# Mutating a minibinder against glutathione S-transferase

The target is glutathione S-transferase from *Paraburkholderia caballeronis*.

Target sequence: MEQRRRDPREQRRAGFVRQYKVALRLGVLQRHLETHDFLLDRFSVADAYLVTVLNRAPHAGVDLAAWPAVHAYARRMLQRPSVAKAVADELALYRKEAAKRP

Starting binder: MDEKEIEKIAKEIEKNAKTKEEIAEAFAKFGLRMQKIVKKNPELKEIAYETAEKLFDKFGDILSEEQEEIVFEVFELFLDL

Predicted structure:
């Protein structure tokens, strides 16, 4: 009974911890993308996956404007048709899975 | 079953990923799959994290230290976001 979700403040605190960790991760990514155009030496499928996740950042309460190199990277990658397609496909799948939840 | 599934995925990655690009892709996909599993079973988050660390160590010197850091950071981002 009592071990599920105890109160909304606990859920909100868990959200703050997640946002703090996400900010740390984005900081590392920011420093990398200040001197690199991609995750590795050249464009790879990993960049497409990363952009699909970065596109979700606003839904998690994360504003990429705070990490300008990350934001610029995401916009630059979206100019690639393959990345734009991957983002669109991932969003459609996410909406499908969300609709299956009560 | 979910813990065994995590280990099975890690073994498939270890067997199949050979190049820098394949490793980076595999960890990104692993992160997305673990996000789904951990959402349903939050207690598995530490297992997913530990499994990824051990798997990453098995690729040796294929990625540079900087590349290893950034590829693993992306995995962690997926798990946290």
């Amino acid at each position: 009974m009592e071990q599920r979700r105890r109160d909304p403040r606990e859920q909100r605190r868990a959200g703050f911890v997640r946002q703090y960790k996400v900010a740390l991760r984005l900081g590392v990514l920011q420093r990398h993308l200040e001197t690199h155009d991609f995750l590795l030496d050249r464009f790879s499928v990993a960049d497409a996956y990363l952009v699909t996740v970065l596109n979700r950042a606003p839904h998690a309460g994360v504003d990429l404007a705070a990490w300008p190199a990350v934001h610029a990277y995401a916009r630059r990658m979206l100019q690639r048709p393959s990345v734009a397609k991957a983002v669109a496909d991932e969003l459609a799948l996410y909406r499908k899975e969300a609709a299956k939840r009560p | 079953m979910d813990e065994k599934e995590i280990e099975k995925i890690a073994k498939e990655i270890e067997k199949n990923a050979k190049t820098k690009e394949e490793i980076a892709e595999a960890f990104a996909k692993f992160g997305l799959r673990m996000q789904k599993i951990v959402k349903k079973n939050p207690e598995l988050k530490e297992i997913a994290y530990e499994t990824a660390e051990k798997l990453f160590d098995k690729f040796g010197d294929i990625l540079s230290e900087e590349q290893e850091e950034i590829v693993f950071e992306v995995f962690e981002l997926f798990l946290d976001l």

All structures here are predictions, and the binding outcomes are computed from them, not measured.

## What does E73M + E76M do?

Predicted affinity is about the same, so the starting design remains the parent. Both glutamates, on binder helix 4, form salt bridges with target R25. The methionines lose the charge pairing but still lie against that arginine, so nonpolar contact may compensate.

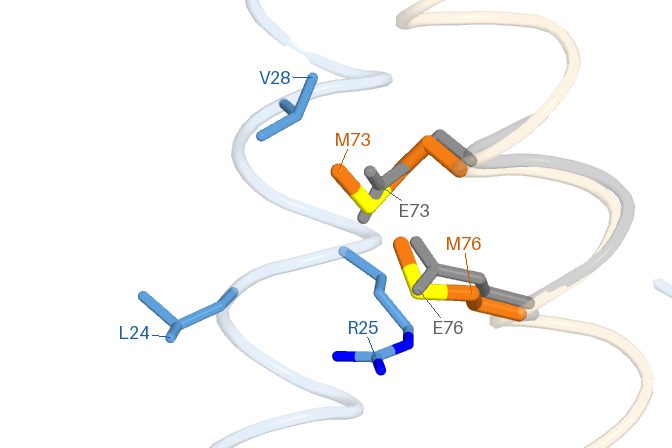
E73M + E76M near target L24, R25 and V28, with old side chains gray, new ones orange and target residues blue. In every panel, a dashed line is a polar contact in that particular model; the discussion ignores those that don't recur across predictions.

## Does E66S matter?

Predicted binding hardly changes, and the mutation is left behind. E66, on binder helix 4, only grazes target H32 and H36. The shorter serine makes no lasting contact, but there seems little to lose.

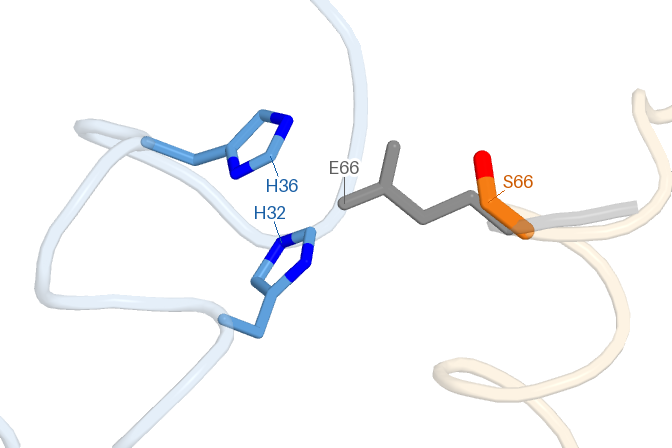
E66S beside target H32 and H36.

## How does E25F + V71E fare?

Predicted affinity falls sharply, and the pair is dropped. In the parent, E25 on helix 2 rests against target V45, and V71 on helix 4 brushes target L40. The variant cannot be placed reliably on the target. A charge near leucine or a bulky ring could be responsible, but this step cannot separate them.

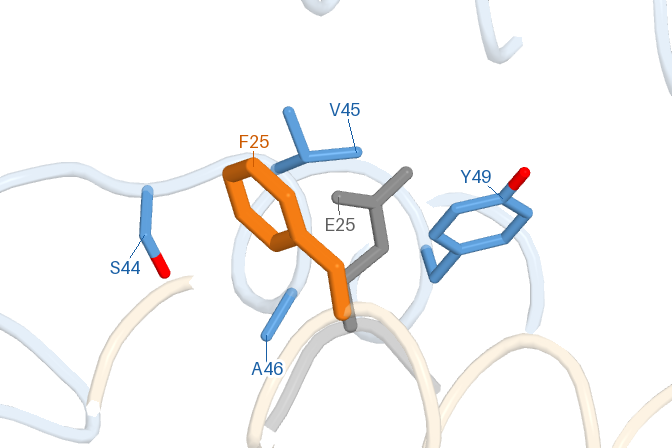
E25F laid onto the parent's pose, with target S44, V45, A46 and Y49.

## What about A28K + K36I?

Predicted affinity holds level, and the parent stays. Both mutations are on binder helix 2. Lysine at 28 meets target Y49 as alanine does, perhaps through its hydrocarbon stem, while neither residue at 36 holds a target contact. Nearby contacts shuffle without a net benefit.

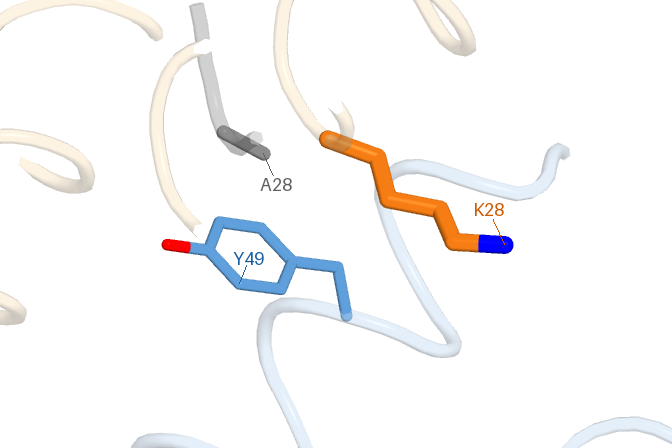
A28K next to target Y49.

## What happens with E21K + L77R?

The pair is predicted to weaken binding greatly and is discarded. In the parent, E21 on helix 2 forms a salt bridge with target R42, and L77 on helix 4 nestles against target R25 and L26. The variant has no dependable bound model. Each mutation would bring positive charge near an arginine, so repulsion is plausible, as is the loss of leucine's hydrophobic fit.

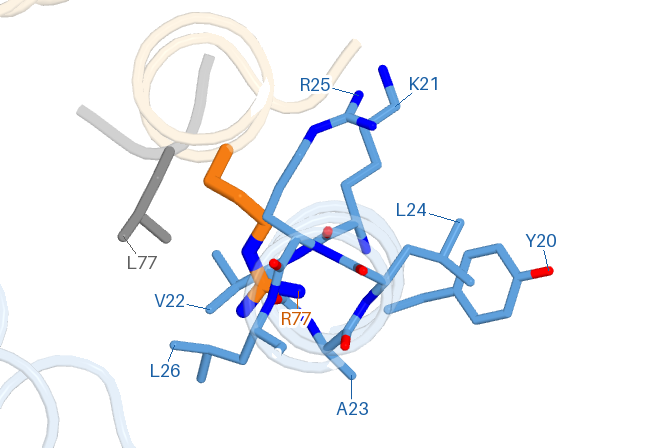
L77R laid onto the parent's pose, with target residues Y20 through L26.

## Does Q35H make a difference?

Predicted affinity is essentially unchanged, so glutamine stays. Q35, on binder helix 2, hydrogen-bonds to target R56, which histidine only skims. That bond may be dispensable, or a new contact between binder L81 and the same arginine may offset it.

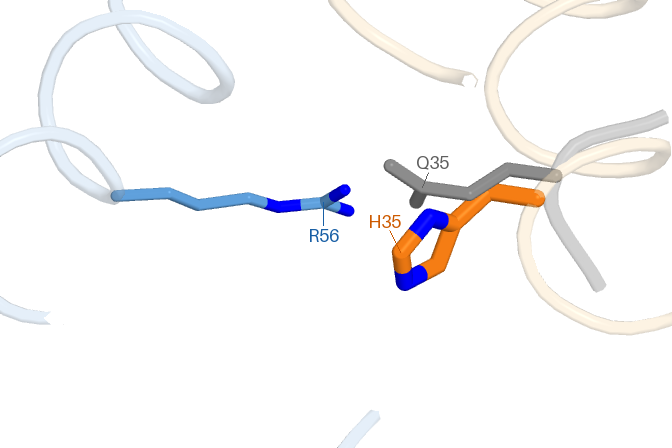
Q35H beside target R56.

## Where does E73A lead?

Predicted affinity rises, and this variant becomes the parent. On binder helix 4, alanine gives up the salt bridge to target R25 and the contact with target V28, but sits against the arginine. Binder E69 now reaches target V28, and binder L77 reaches target V53, while some other contacts fade.

Methionine also removed this charge, alongside E76M, without a gain. Alanine's small size may therefore be what helps, letting the helix settle differently.

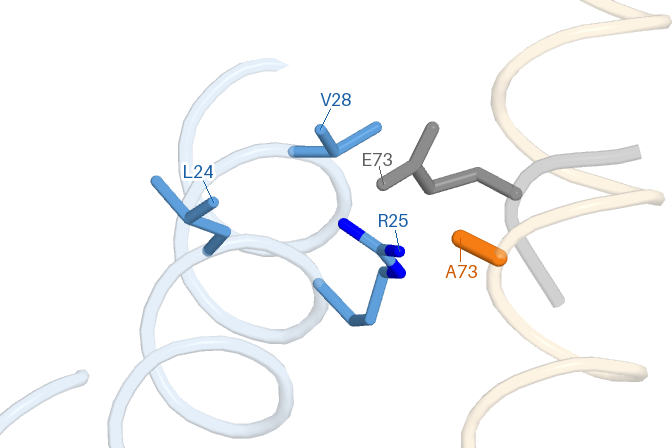
E73A with target L24, R25 and V28.

## What comes of K36R?

The predicted affinity matches that of the new parent, and the mutation is not kept. Lysine here on binder helix 2 has no stable target partner, whereas arginine forms a salt bridge with target E90. Such a pair may gain little over leaving both charges in water.

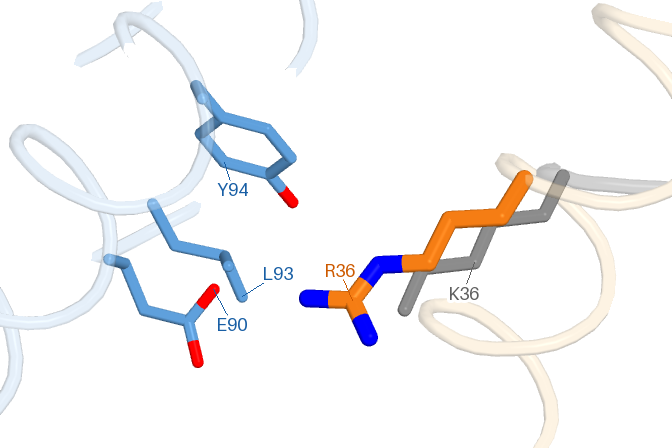
K36R near target E90, L93 and Y94.

## How does Q35H behave with E73A in place?

Again predicted affinity scarcely moves, and the parent is retained. Binder Q35 has no persistent target contact in this background, and histidine only just reaches target R56. Binder F78 and L81 also pick up that arginine, to no evident advantage.

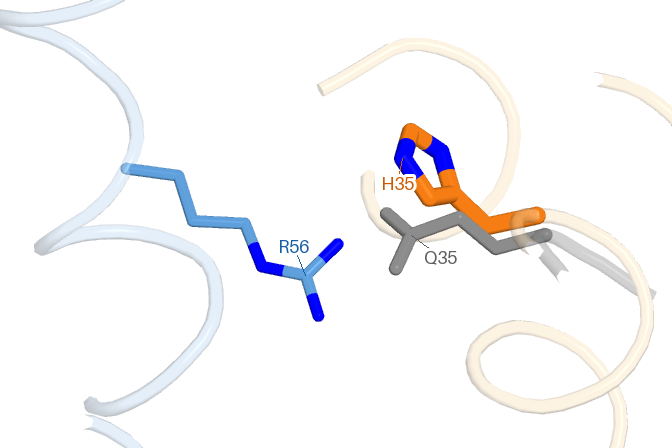
Q35H and target R56.

## What is the effect of E21F + Q67Y?

The pair leaves predicted binding much as it was and is set aside. On binder helix 2, F21 trades the salt bridge for contact with target L40, R42 and S44. On helix 4, Y67 keeps target L40 and adds target H32. The extra aromatic surface may balance the lost charge pair.

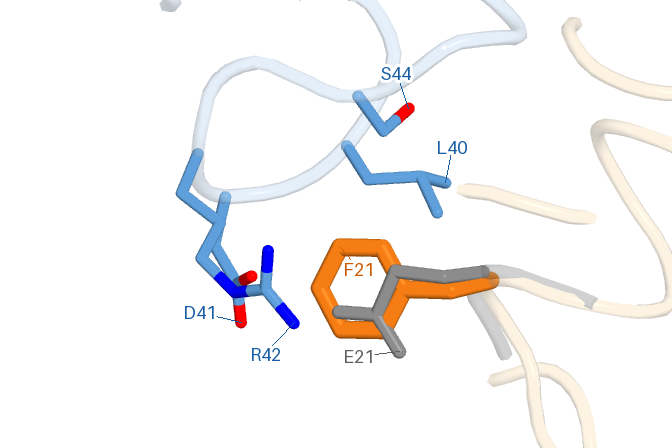
E21F among target L40, D41, R42 and S44.

## Does I70L shift anything?

Predicted affinity stays flat, so isoleucine remains. From binder helix 4, I70 touches target V28, L29, H32 and L39. Leucine keeps all but the last, suggesting that this largely hydrophobic patch accepts either shape.

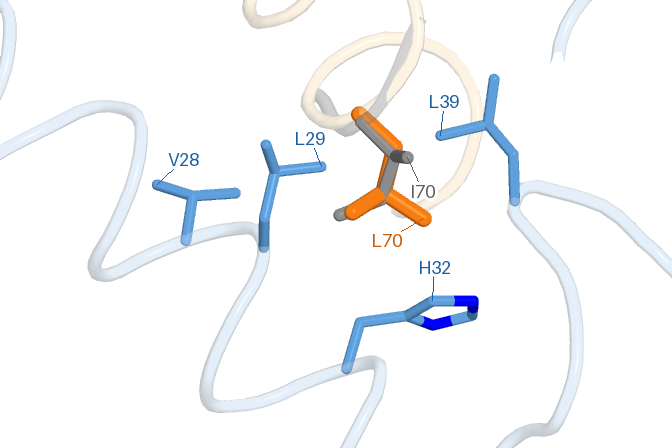
I70L with target V28, L29, H32 and L39.

## And D80N?

There is no clear change in predicted affinity, and the parent stands. At the end of binder helix 4, aspartate lies against target K21, while asparagine meets target R18 instead. Removing the charge while staying small and polar seems to offer little.

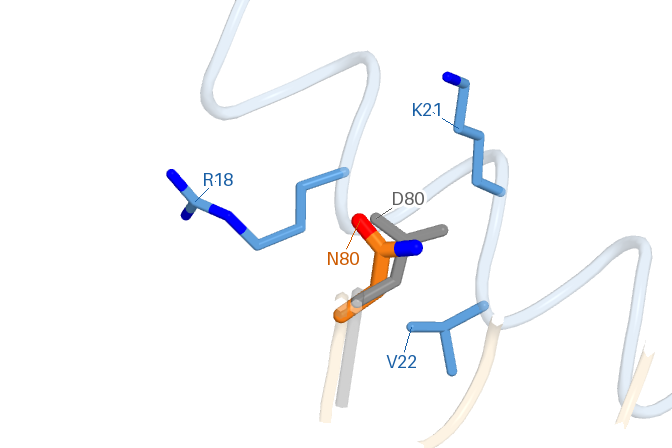
D80N near target R18, K21 and V22.

## How does E25K + Q67T turn out?

Predicted affinity is far lower, and neither mutation is kept. On binder helix 2, K25 still touches target V45. On helix 4, the shorter T67 loses target L40, and L77 loses target V53. The lost packing may matter, as may the charge reversal. Both variants that replace binder E25 fare badly, but each carries another mutation.

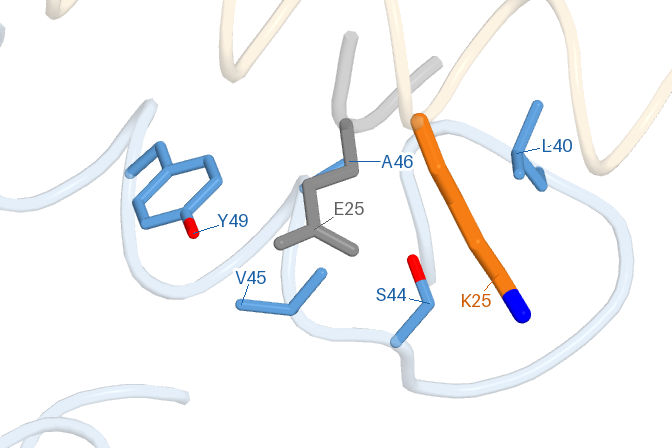
E25K with target L40, S44, V45, A46 and Y49.

## What follows from E69H + L77I?

This step is predicted to weaken binding, so the parent stays. On binder helix 4, histidine preserves E69's contact with target V28. Isoleucine keeps target R25 and L26 but misses V53, although other binder residues gain contacts. Branching closer to the backbone may fit less well here, though the lost charge at 69 could also contribute.

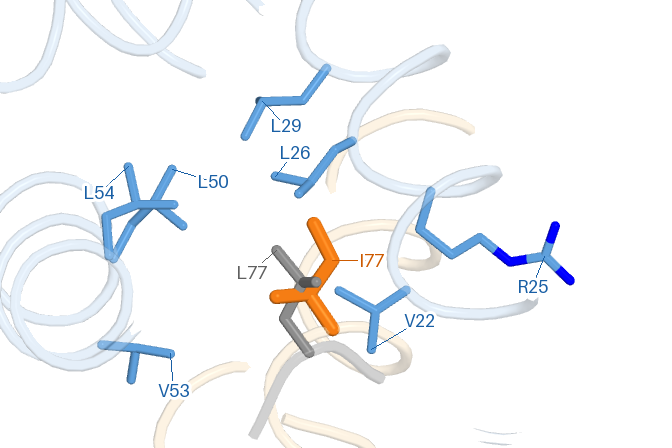
L77I amid target V22, R25, L26, L29, L50, V53 and L54.

## What does E76W + L81N bring?

Predicted affinity falls steeply, and the pair is rejected. On binder helix 4, tryptophan lies against target K21 and R25 but forfeits the salt bridge. The binder's terminal L81 sits among target V22, V53, A57 and V62, whereas asparagine merely grazes target V53 and A60.

A polar group probably suits this hydrophobic patch poorly. The bridge was lost harmlessly in E73M + E76M, which also points toward L81N, but tryptophan's bulk cannot be excluded.

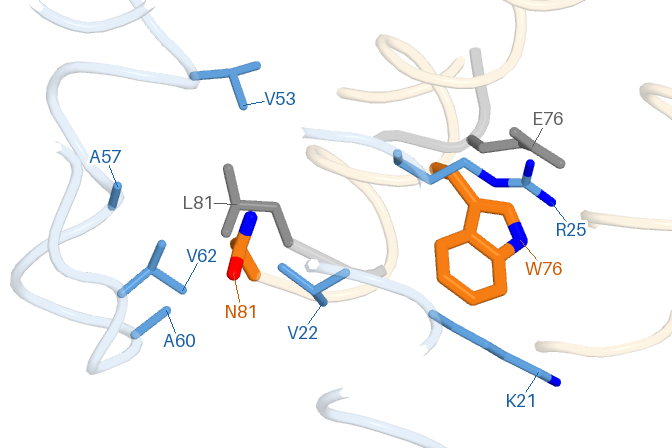
E76W + L81N with target K21, V22, R25, V53, A57, A60 and V62.

## How does E53R + D80M compare?

Predicted affinity is higher, and both mutations are carried forward. Position 53, on binder helix 3, has no consistent target contact before or after. On helix 4, M80 keeps aspartate's contact with target K21, adds target V22 and R25, and makes a backbone hydrogen bond with target R18. Binder L77 shifts from target L26 to V22.

Since D80N changed little, methionine's longer nonpolar chain is a likelier explanation than charge removal. Still, neither mutation is tested alone, so E53R may share the credit.

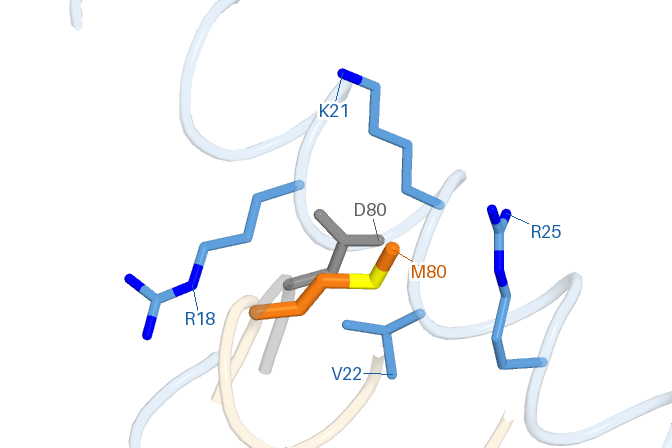
D80M beside target R18, K21, V22 and R25.

## What does this target want from a binder?

The best design overall is E53R + E73A + D80M, with higher predicted affinity than the start and a confidently modelled interface.

Final binder: MDEKEIEKIAKEIEKNAKTKEEIAEAFAKFGLRMQKIVKKNPELKEIAYETARKLFDKFGDILSEEQEEIVFAVFELFLML

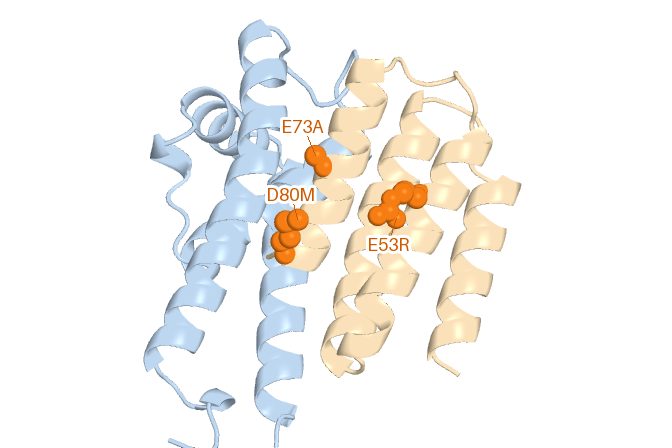
The final complex, with the target pale blue, the binder pale orange and the mutated side chains as orange spheres.

The predictions favor a largely hydrophobic face along binder helix 4 and its tail. Binder I70 and V74 cover the area around target L39, while binder L77, F78 and L81 converge on target V53. Leucine is the best-supported choice at 77 and 81, and 70 accepts leucine or isoleucine. Near target R25, the favored binder has a small alanine at 73 and a long, nonpolar methionine at 80, the latter tested only with E53R.

Binder helix 2 supplies the other side. Its K20 and E21 pair with target D41 and R42, its E25 meets target V45, and its A28, K29 and L32 surround target Y49. Individual salt bridges appear less important than fit, since adding one brings no predicted gain and several can be traded away.

The changes to avoid all come from paired mutations, so each remains a suspect only: positive charge at binder 21 or 77, isoleucine at 77, negative charge at 71, replacing E25, shortening Q67 and making 81 polar.